The binder covered a largely hydrophobic patch, edged with charged residues, where helices meet a strand and a loop on a putative PIN family toxin component from unclassified Candidatus Kentron. The binder was a 120-residue nanobody, and both chains were numbered sequentially, without an antibody numbering scheme. All structures and outcomes here were computed predictions, untested by experiment.

Target sequence: MRVFLDTNVLAAAFATRGLCSDLFEEVLKNHDPVLSIAILAELKRVLAKKFGIPDDRIGEILDLLGSSSYISVPGREPSYPITDSDDMSHLCAAENAGCAVFITGDKELQALDPIGAMRVLSPRGFWEMFELSRP

Starting nanobody: QVQLQESGGGLVQAGGSLRLSCAASGSISSIDSMGWYRQAPGKEREFVAGILRSGTTYIADSVKGRFTISRDNDTVYLQMNSLKPEDTAVYYCAASTSIDLTRPGDVDYWGQGTQVTVSS

In the starting model, the binder's Y58, in CDR2, lay against the target's I37, I71 and V73, while I99, in CDR3, rested on I37, L40 and A41. The binder's L52 and D100 also met I37, its F47 and T102 met V73, and its T56 sat on G66. Its D32 and R103 formed salt bridges with the target's K44 and D86, respectively, and its framework K64 lay against Y70 and hydrogen-bonded to it. Every mutation below was in the binder, and each design was compared with the parent sequence, meaning the best one up to that point.

The Y58→M, D100→L, R103→K design fell far short of the parent sequence in predicted binding. The model could not place it reliably. Methionine removed the ring that had spanned the target's I37, I71 and V73, leucine removed a negative charge beside I37, and lysine altered the group that had paired with D86. Any of these could have contributed.

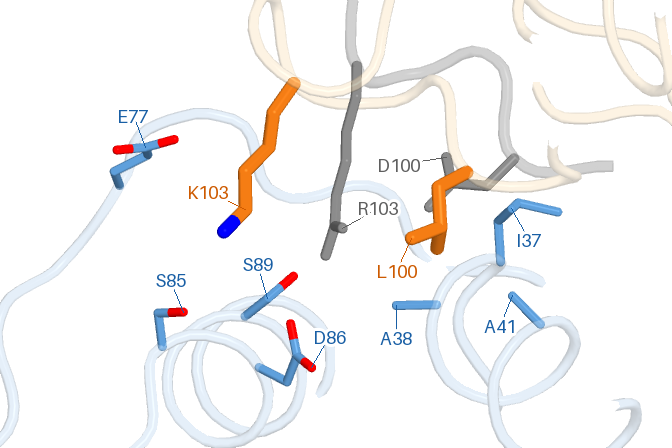
D100→L and R103→K near the target's I37, A38, A41 and D86, with old side chains in gray, new ones in orange and target residues in blue. In every panel, a dashed line is a polar contact in that particular model; the text counts only contacts that most of the models share.

With Y58→N and D100→G, both made in the starting sequence, predicted affinity dropped sharply. No trustworthy complex emerged. Asparagine is small and polar, a poor match in principle for the target's I37, I71 and V73, and glycine left no side chain to meet I37 and may have loosened CDR3.

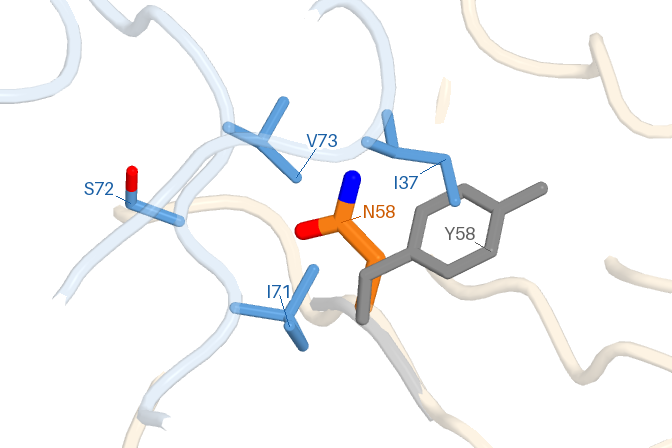
Y58→N, laid onto the earlier design's pose, with the target's I37, I71, S72 and V73.

Together, Y58→N, I59→L and D100→Y greatly weakened the predicted interaction. The binding mode was again uncertain. The binder's I59 had only grazed the target's V73, so the lost ring at 58 or the added bulk beside I37 seemed likelier causes. The starting sequence remained the parent.

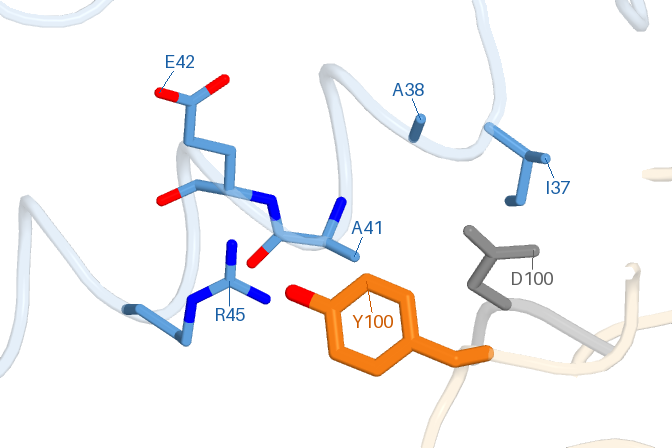
D100→Y, overlaid on the earlier pose, near the target's I37, A38, A41, E42 and R45.

Against the target, the D32→E, L52→I, T102→Y design was predicted to perform better than the parent sequence. In CDR1, the longer glutamate kept the salt bridge with the target's K44, while I52 only brushed I37. Where threonine had met V73, Y102 also covered P74 and hydrogen-bonded to the backbone of G75. The binder's S54 gained a hydrogen bond to D63, although F47 left V73 and R103 lost its bridge to D86. Tyrosine's reach across the target loop was a plausible source of the gain, but it was not tested alone. All three mutations were carried forward in the new parent sequence.

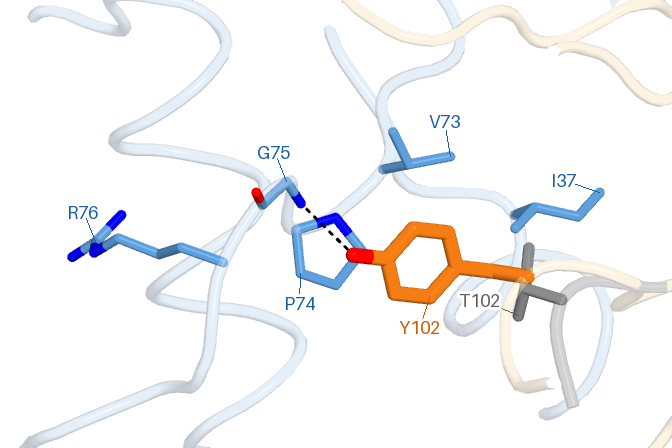
T102→Y beside the target's I37, V73, P74, G75 and R76.

Our calculations indicated that S54→G, Y58→R and Y102→T strongly disfavored complex formation. The nanobody found no dependable position. Glycine could not hydrogen-bond to the target's D63 through a side chain, arginine brought charge to the hydrophobic patch around I71, and returning to threonine gave up the ring that had reached P74 and G75.

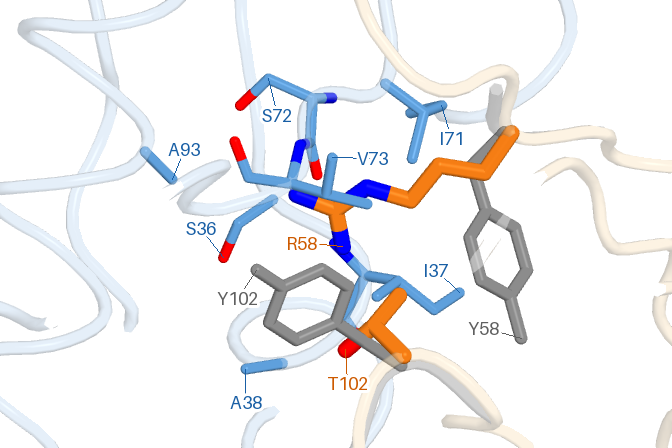
Y102→T and Y58→R, superposed on the earlier pose, with the target's I37, A38, I71 and V73.

The modelled binding of the Y58→F, I59→L design lagged far behind that of the parent sequence. F58 still lay on the target's I37 and I71 but no longer on V73, which L59 merely skimmed, as isoleucine had. The binder's I99 also came away from I37. The packing may have been sensitive even to losing tyrosine's hydroxyl, although no hydrogen bond had been identified for it and the neighboring mutation could have contributed.

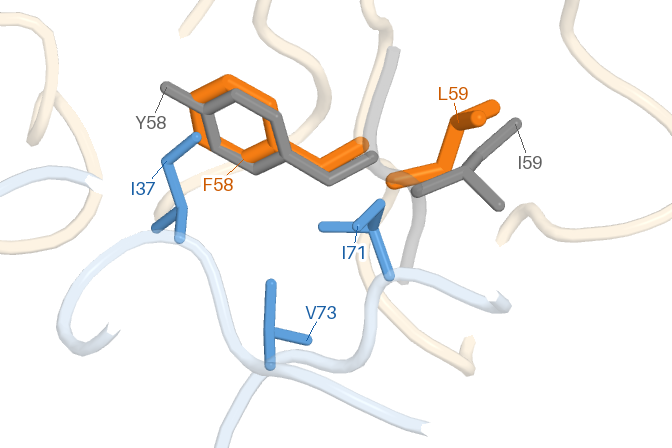
Y58→F and I59→L with the target's I37, I71 and V73.

When the binder was modified through Y58→F, D100→S and Y102→F, its computed affinity fell steeply. Both rings were retained, yet the model gave no credible arrangement. F102 lacked the hydroxyl available for bonding to the target's G75 backbone, and serine offered a shorter, uncharged side chain to I37. Aromatic character at 58 and 102 was apparently not enough here.

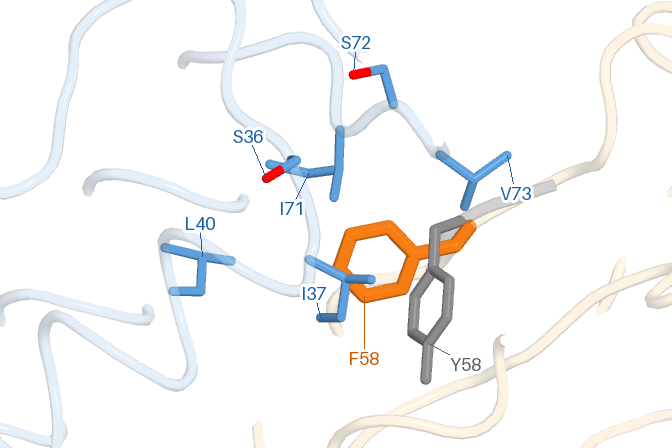
Y58→F, placed on the earlier pose, among the target's I37, L40, I71 and V73.

The Y58→F and I99→L pair substantially weakened the predicted interaction. This time F58 held the target's I37 and V73 but lost I71, and L99 kept L40 and A41 but lost I37. The binder's T56 picked up I71, while S54 lost its bond to D63. Leucine differs from isoleucine only in branching, so shape may have mattered as well as hydrophobicity.

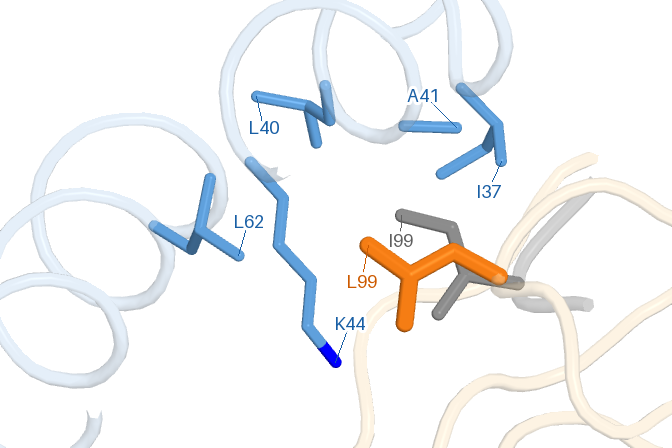
I99→L near the target's I37, L40, A41, K44 and L62.

The S54→W, I99→F, Y102→F design performed much worse than the parent sequence in the prediction. Its placement was too uncertain to assign contacts. It removed the hydroxyls from the residues that had bonded to the target's D63 and G75, and put a rigid ring where isoleucine had fitted against I37, L40 and A41. Lost polar contacts and crowding were both possible explanations.

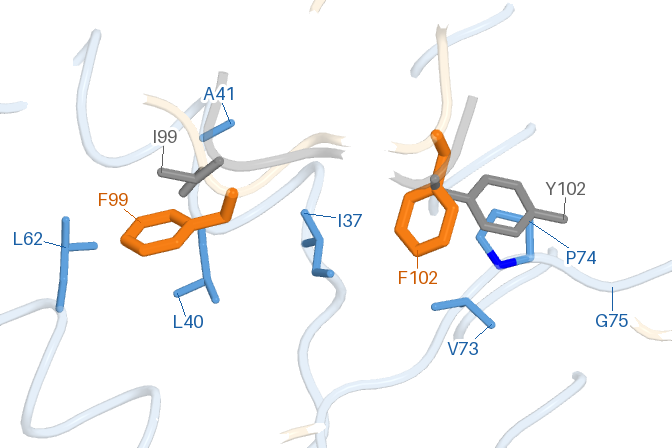
I99→F and Y102→F with the target's I37, L40, A41, V73, P74 and G75.

By our calculations, E32→V with I99→M made complex formation far less favorable. No binding geometry could be trusted. Valine could not form a salt bridge with the target's K44, and flexible, unbranched methionine may have fitted the neighboring helical surface less snugly than isoleucine.

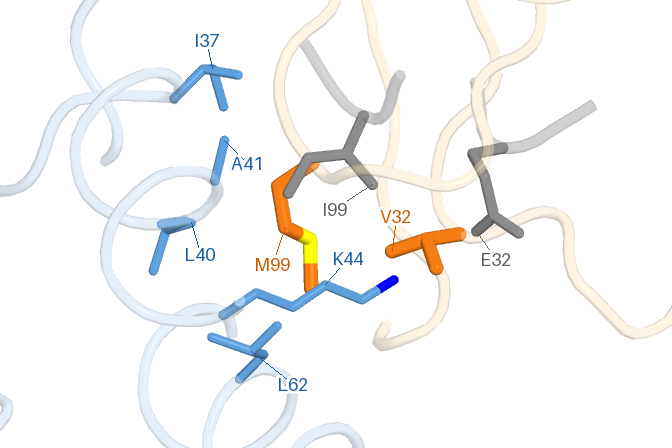
I99→M and E32→V near the target's I37, L40, A41, K44 and L62.

The S54→F, Y102→F design trailed the parent sequence by a wide margin in predicted binding. F54 lay on the target's G59 instead of hydrogen-bonding to D63. F102 preserved the packing on V73 and P74 but lost the bond to the G75 backbone. The binder's R103 regained its salt bridge with D86, which did not compensate. This suggested that one or both hydroxyls were valuable, without showing which.

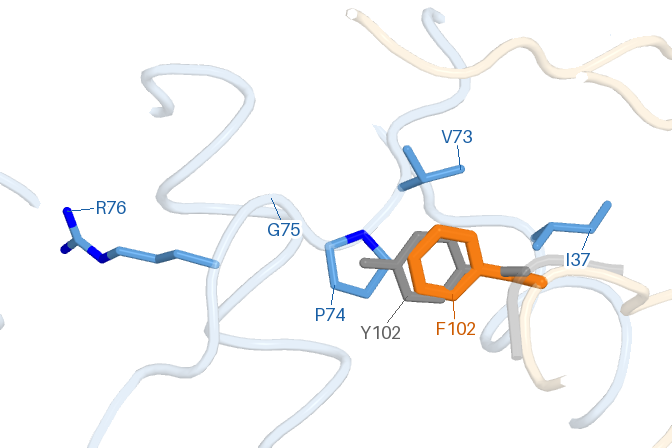
Y102→F beside the target's I37, V73, P74, G75 and R76.

After T56→L and Y58→L were introduced into CDR2, expected affinity declined severely. The model did not settle on a pose. Threonine had sat against the target's G66, where the absence of a side chain allows close approach and a larger residue might not fit. Leucine at 58 was hydrophobic but lacked the broad face that had covered I37, I71 and V73.

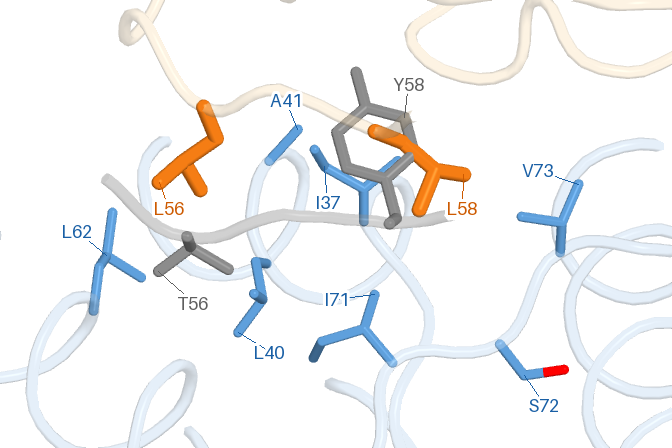
Y58→L and T56→L with the target's I37, L40, L62, I71 and V73.

The effect of I99→F and D100→V was to weaken the predicted interaction, though less drastically than the preceding pair. F99 traded the target's I37 for L62 while keeping L40 and A41, and V100 met A38 as well as I37. The binder's I52 and Y102 now packed against I37, and F47 returned to V73. However, the hydrogen bonds from S54 to D63 and from Y102 to G75 disappeared, as did the contact of T56 with G66. Extra hydrophobic packing seemed to have come at the expense of more specific contacts.

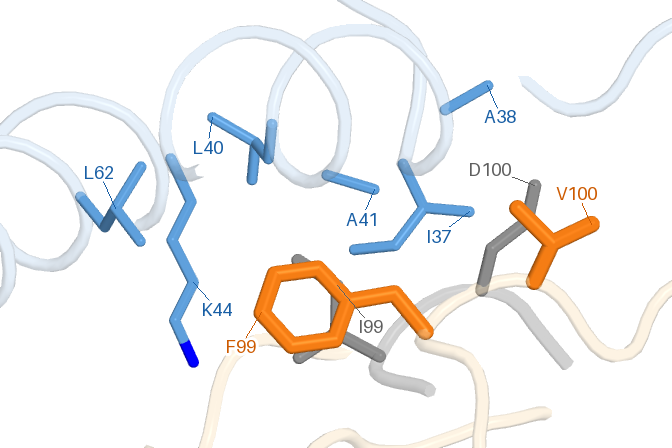
I99→F and D100→V among the target's I37, A38, L40, A41, K44 and L62.

Against the target, the S54→D, Y102→W design was computed to fare far worse than the parent sequence. It yielded no reliable complex. Aspartate would have placed a negative charge near the target's D63, inviting repulsion where serine had hydrogen-bonded. Tryptophan is wider than tyrosine and holds its donor elsewhere, so it may not have reproduced the bond to G75.

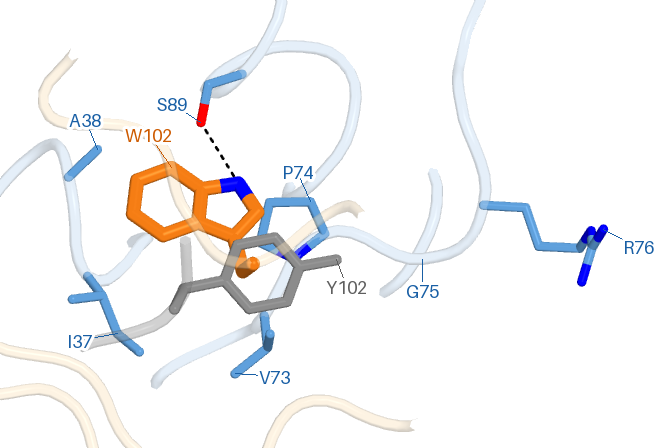
Y102→W near the target's I37, V73, P74, G75, R76 and S89.

The calculations showed I52→W, S54→I and Y58→A to be highly unfavorable for complex formation. The binder's orientation was left in doubt. These CDR2 mutations added bulk where isoleucine had just reached the target's I37, removed the hydroxyl facing D63, and cut the ring over I37, I71 and V73 down to a methyl group. Tryptophan at 52 apparently could not stand in for that ring.

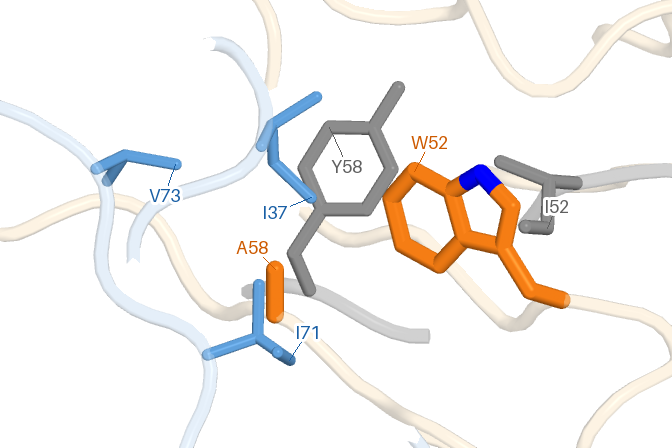
Y58→A and I52→W with the target's I37, I71 and V73.

For the Y58→K, Y102→L design, predicted binding was far below that of the parent sequence. The model offered no convincing placement. Both rings flanking the target's V73 were gone: lysine brought charge to a nonpolar surface, and leucine had no side-chain donor for the G75 backbone.

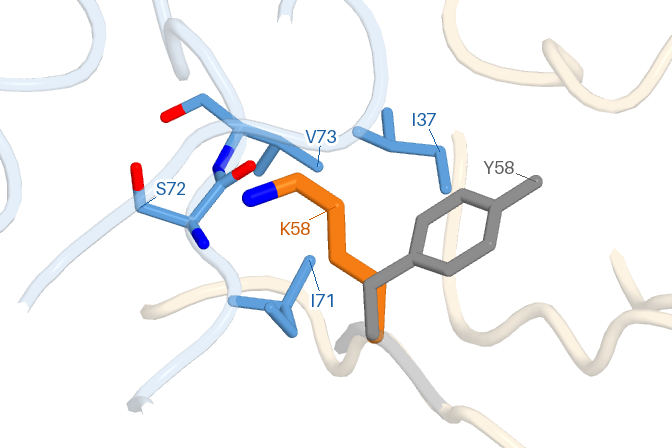
Y58→K, mapped onto the earlier pose, beside the target's I37, I71, S72 and V73.

With the binder modified through T57→W and I59→M, predicted affinity rose. These CDR2 positions flanked the binder's Y58. W57 made only glancing contact with the target's I71, and M59 with V73, just as their predecessors had, so the contacts did not explain the gain. An indirect effect on the shape of CDR2 was possible, but neither mutation was tested alone. Both were carried forward in the new parent sequence.

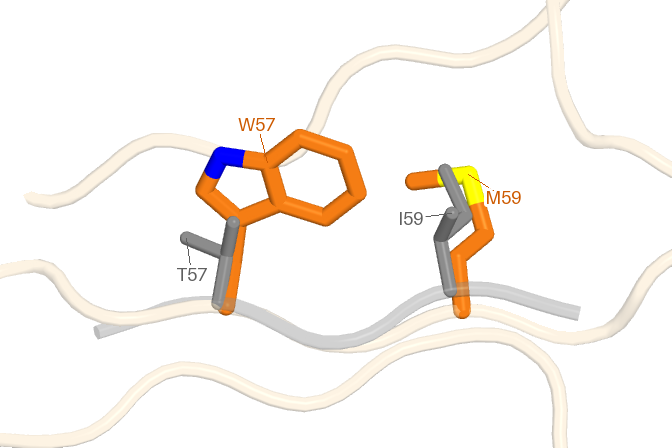
I59→M and T57→W, with no target residue close enough to be drawn.

In combination, T56→I, Y58→F and D100→A markedly weakened the predicted interaction relative to the updated parent sequence. No pose was well supported. Isoleucine added bulk against the target's G66, alanine shortened the side chain beside I37, and phenylalanine again took the hydroxyl from the ring that had spanned I37, I71 and V73. Their effects could not be separated.

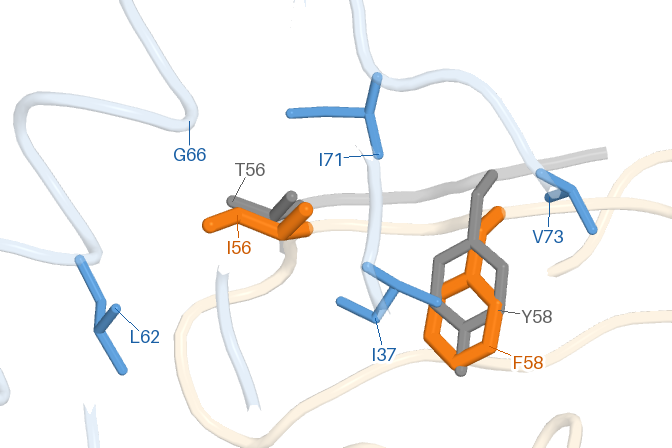
Y58→F and T56→I with the target's I37, L62, G66, I71 and V73.

The best design overall carried D32→E, L52→I, T57→W, I59→M and T102→Y. It was predicted to bind better than the starting nanobody, and its interface was modelled with confidence.

Final nanobody: QVQLQESGGGLVQAGGSLRLSCAASGSISSIESMGWYRQAPGKEREFVAGIIRSGTWYMADSVKGRFTISRDNDTVYLQMNSLKPEDTAVYYCAASTSIDLYRPGDVDYWGQGTQVTVSS

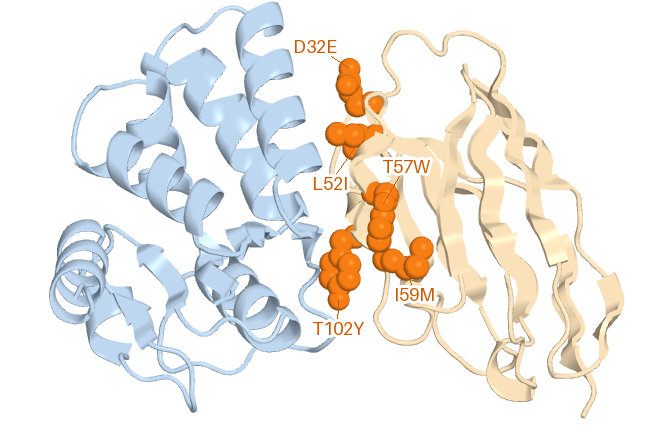
The whole final complex, with the target in pale blue, the binder in pale orange and side chains that differ from the start as orange spheres.

For this target, the predictions favored closely fitted hydrophobic packing surrounded by specific polar contacts. At the center, they favored tyrosine at binder position 58 across the target's I37, I71 and V73, and isoleucine at 99 against I37, L40 and A41, with aspartate retained at 100 beside I37. Around these, they favored tyrosine at 102 to cover V73 and P74 and bond to the G75 backbone, an acidic residue at 32 for K44, serine at 54 for D63, and compact threonine at 56 against G66. In the final model, the binder's framework K64 and D61 also hydrogen-bonded to the target's Y70 and N96, respectively, though neither was varied. Positions 57 and 59 accepted tryptophan and methionine, and the salt bridge to the target's D86 appeared dispensable.

The predictions argued against replacing either tyrosine, even with phenylalanine, reshaping the side chain at 99, placing an acid opposite the target's D63, or trading peripheral hydrogen bonds for hydrophobic bulk. Because every design combined mutations, these preferences were inferred from recurring patterns and modelled contacts, and none was established for a single residue.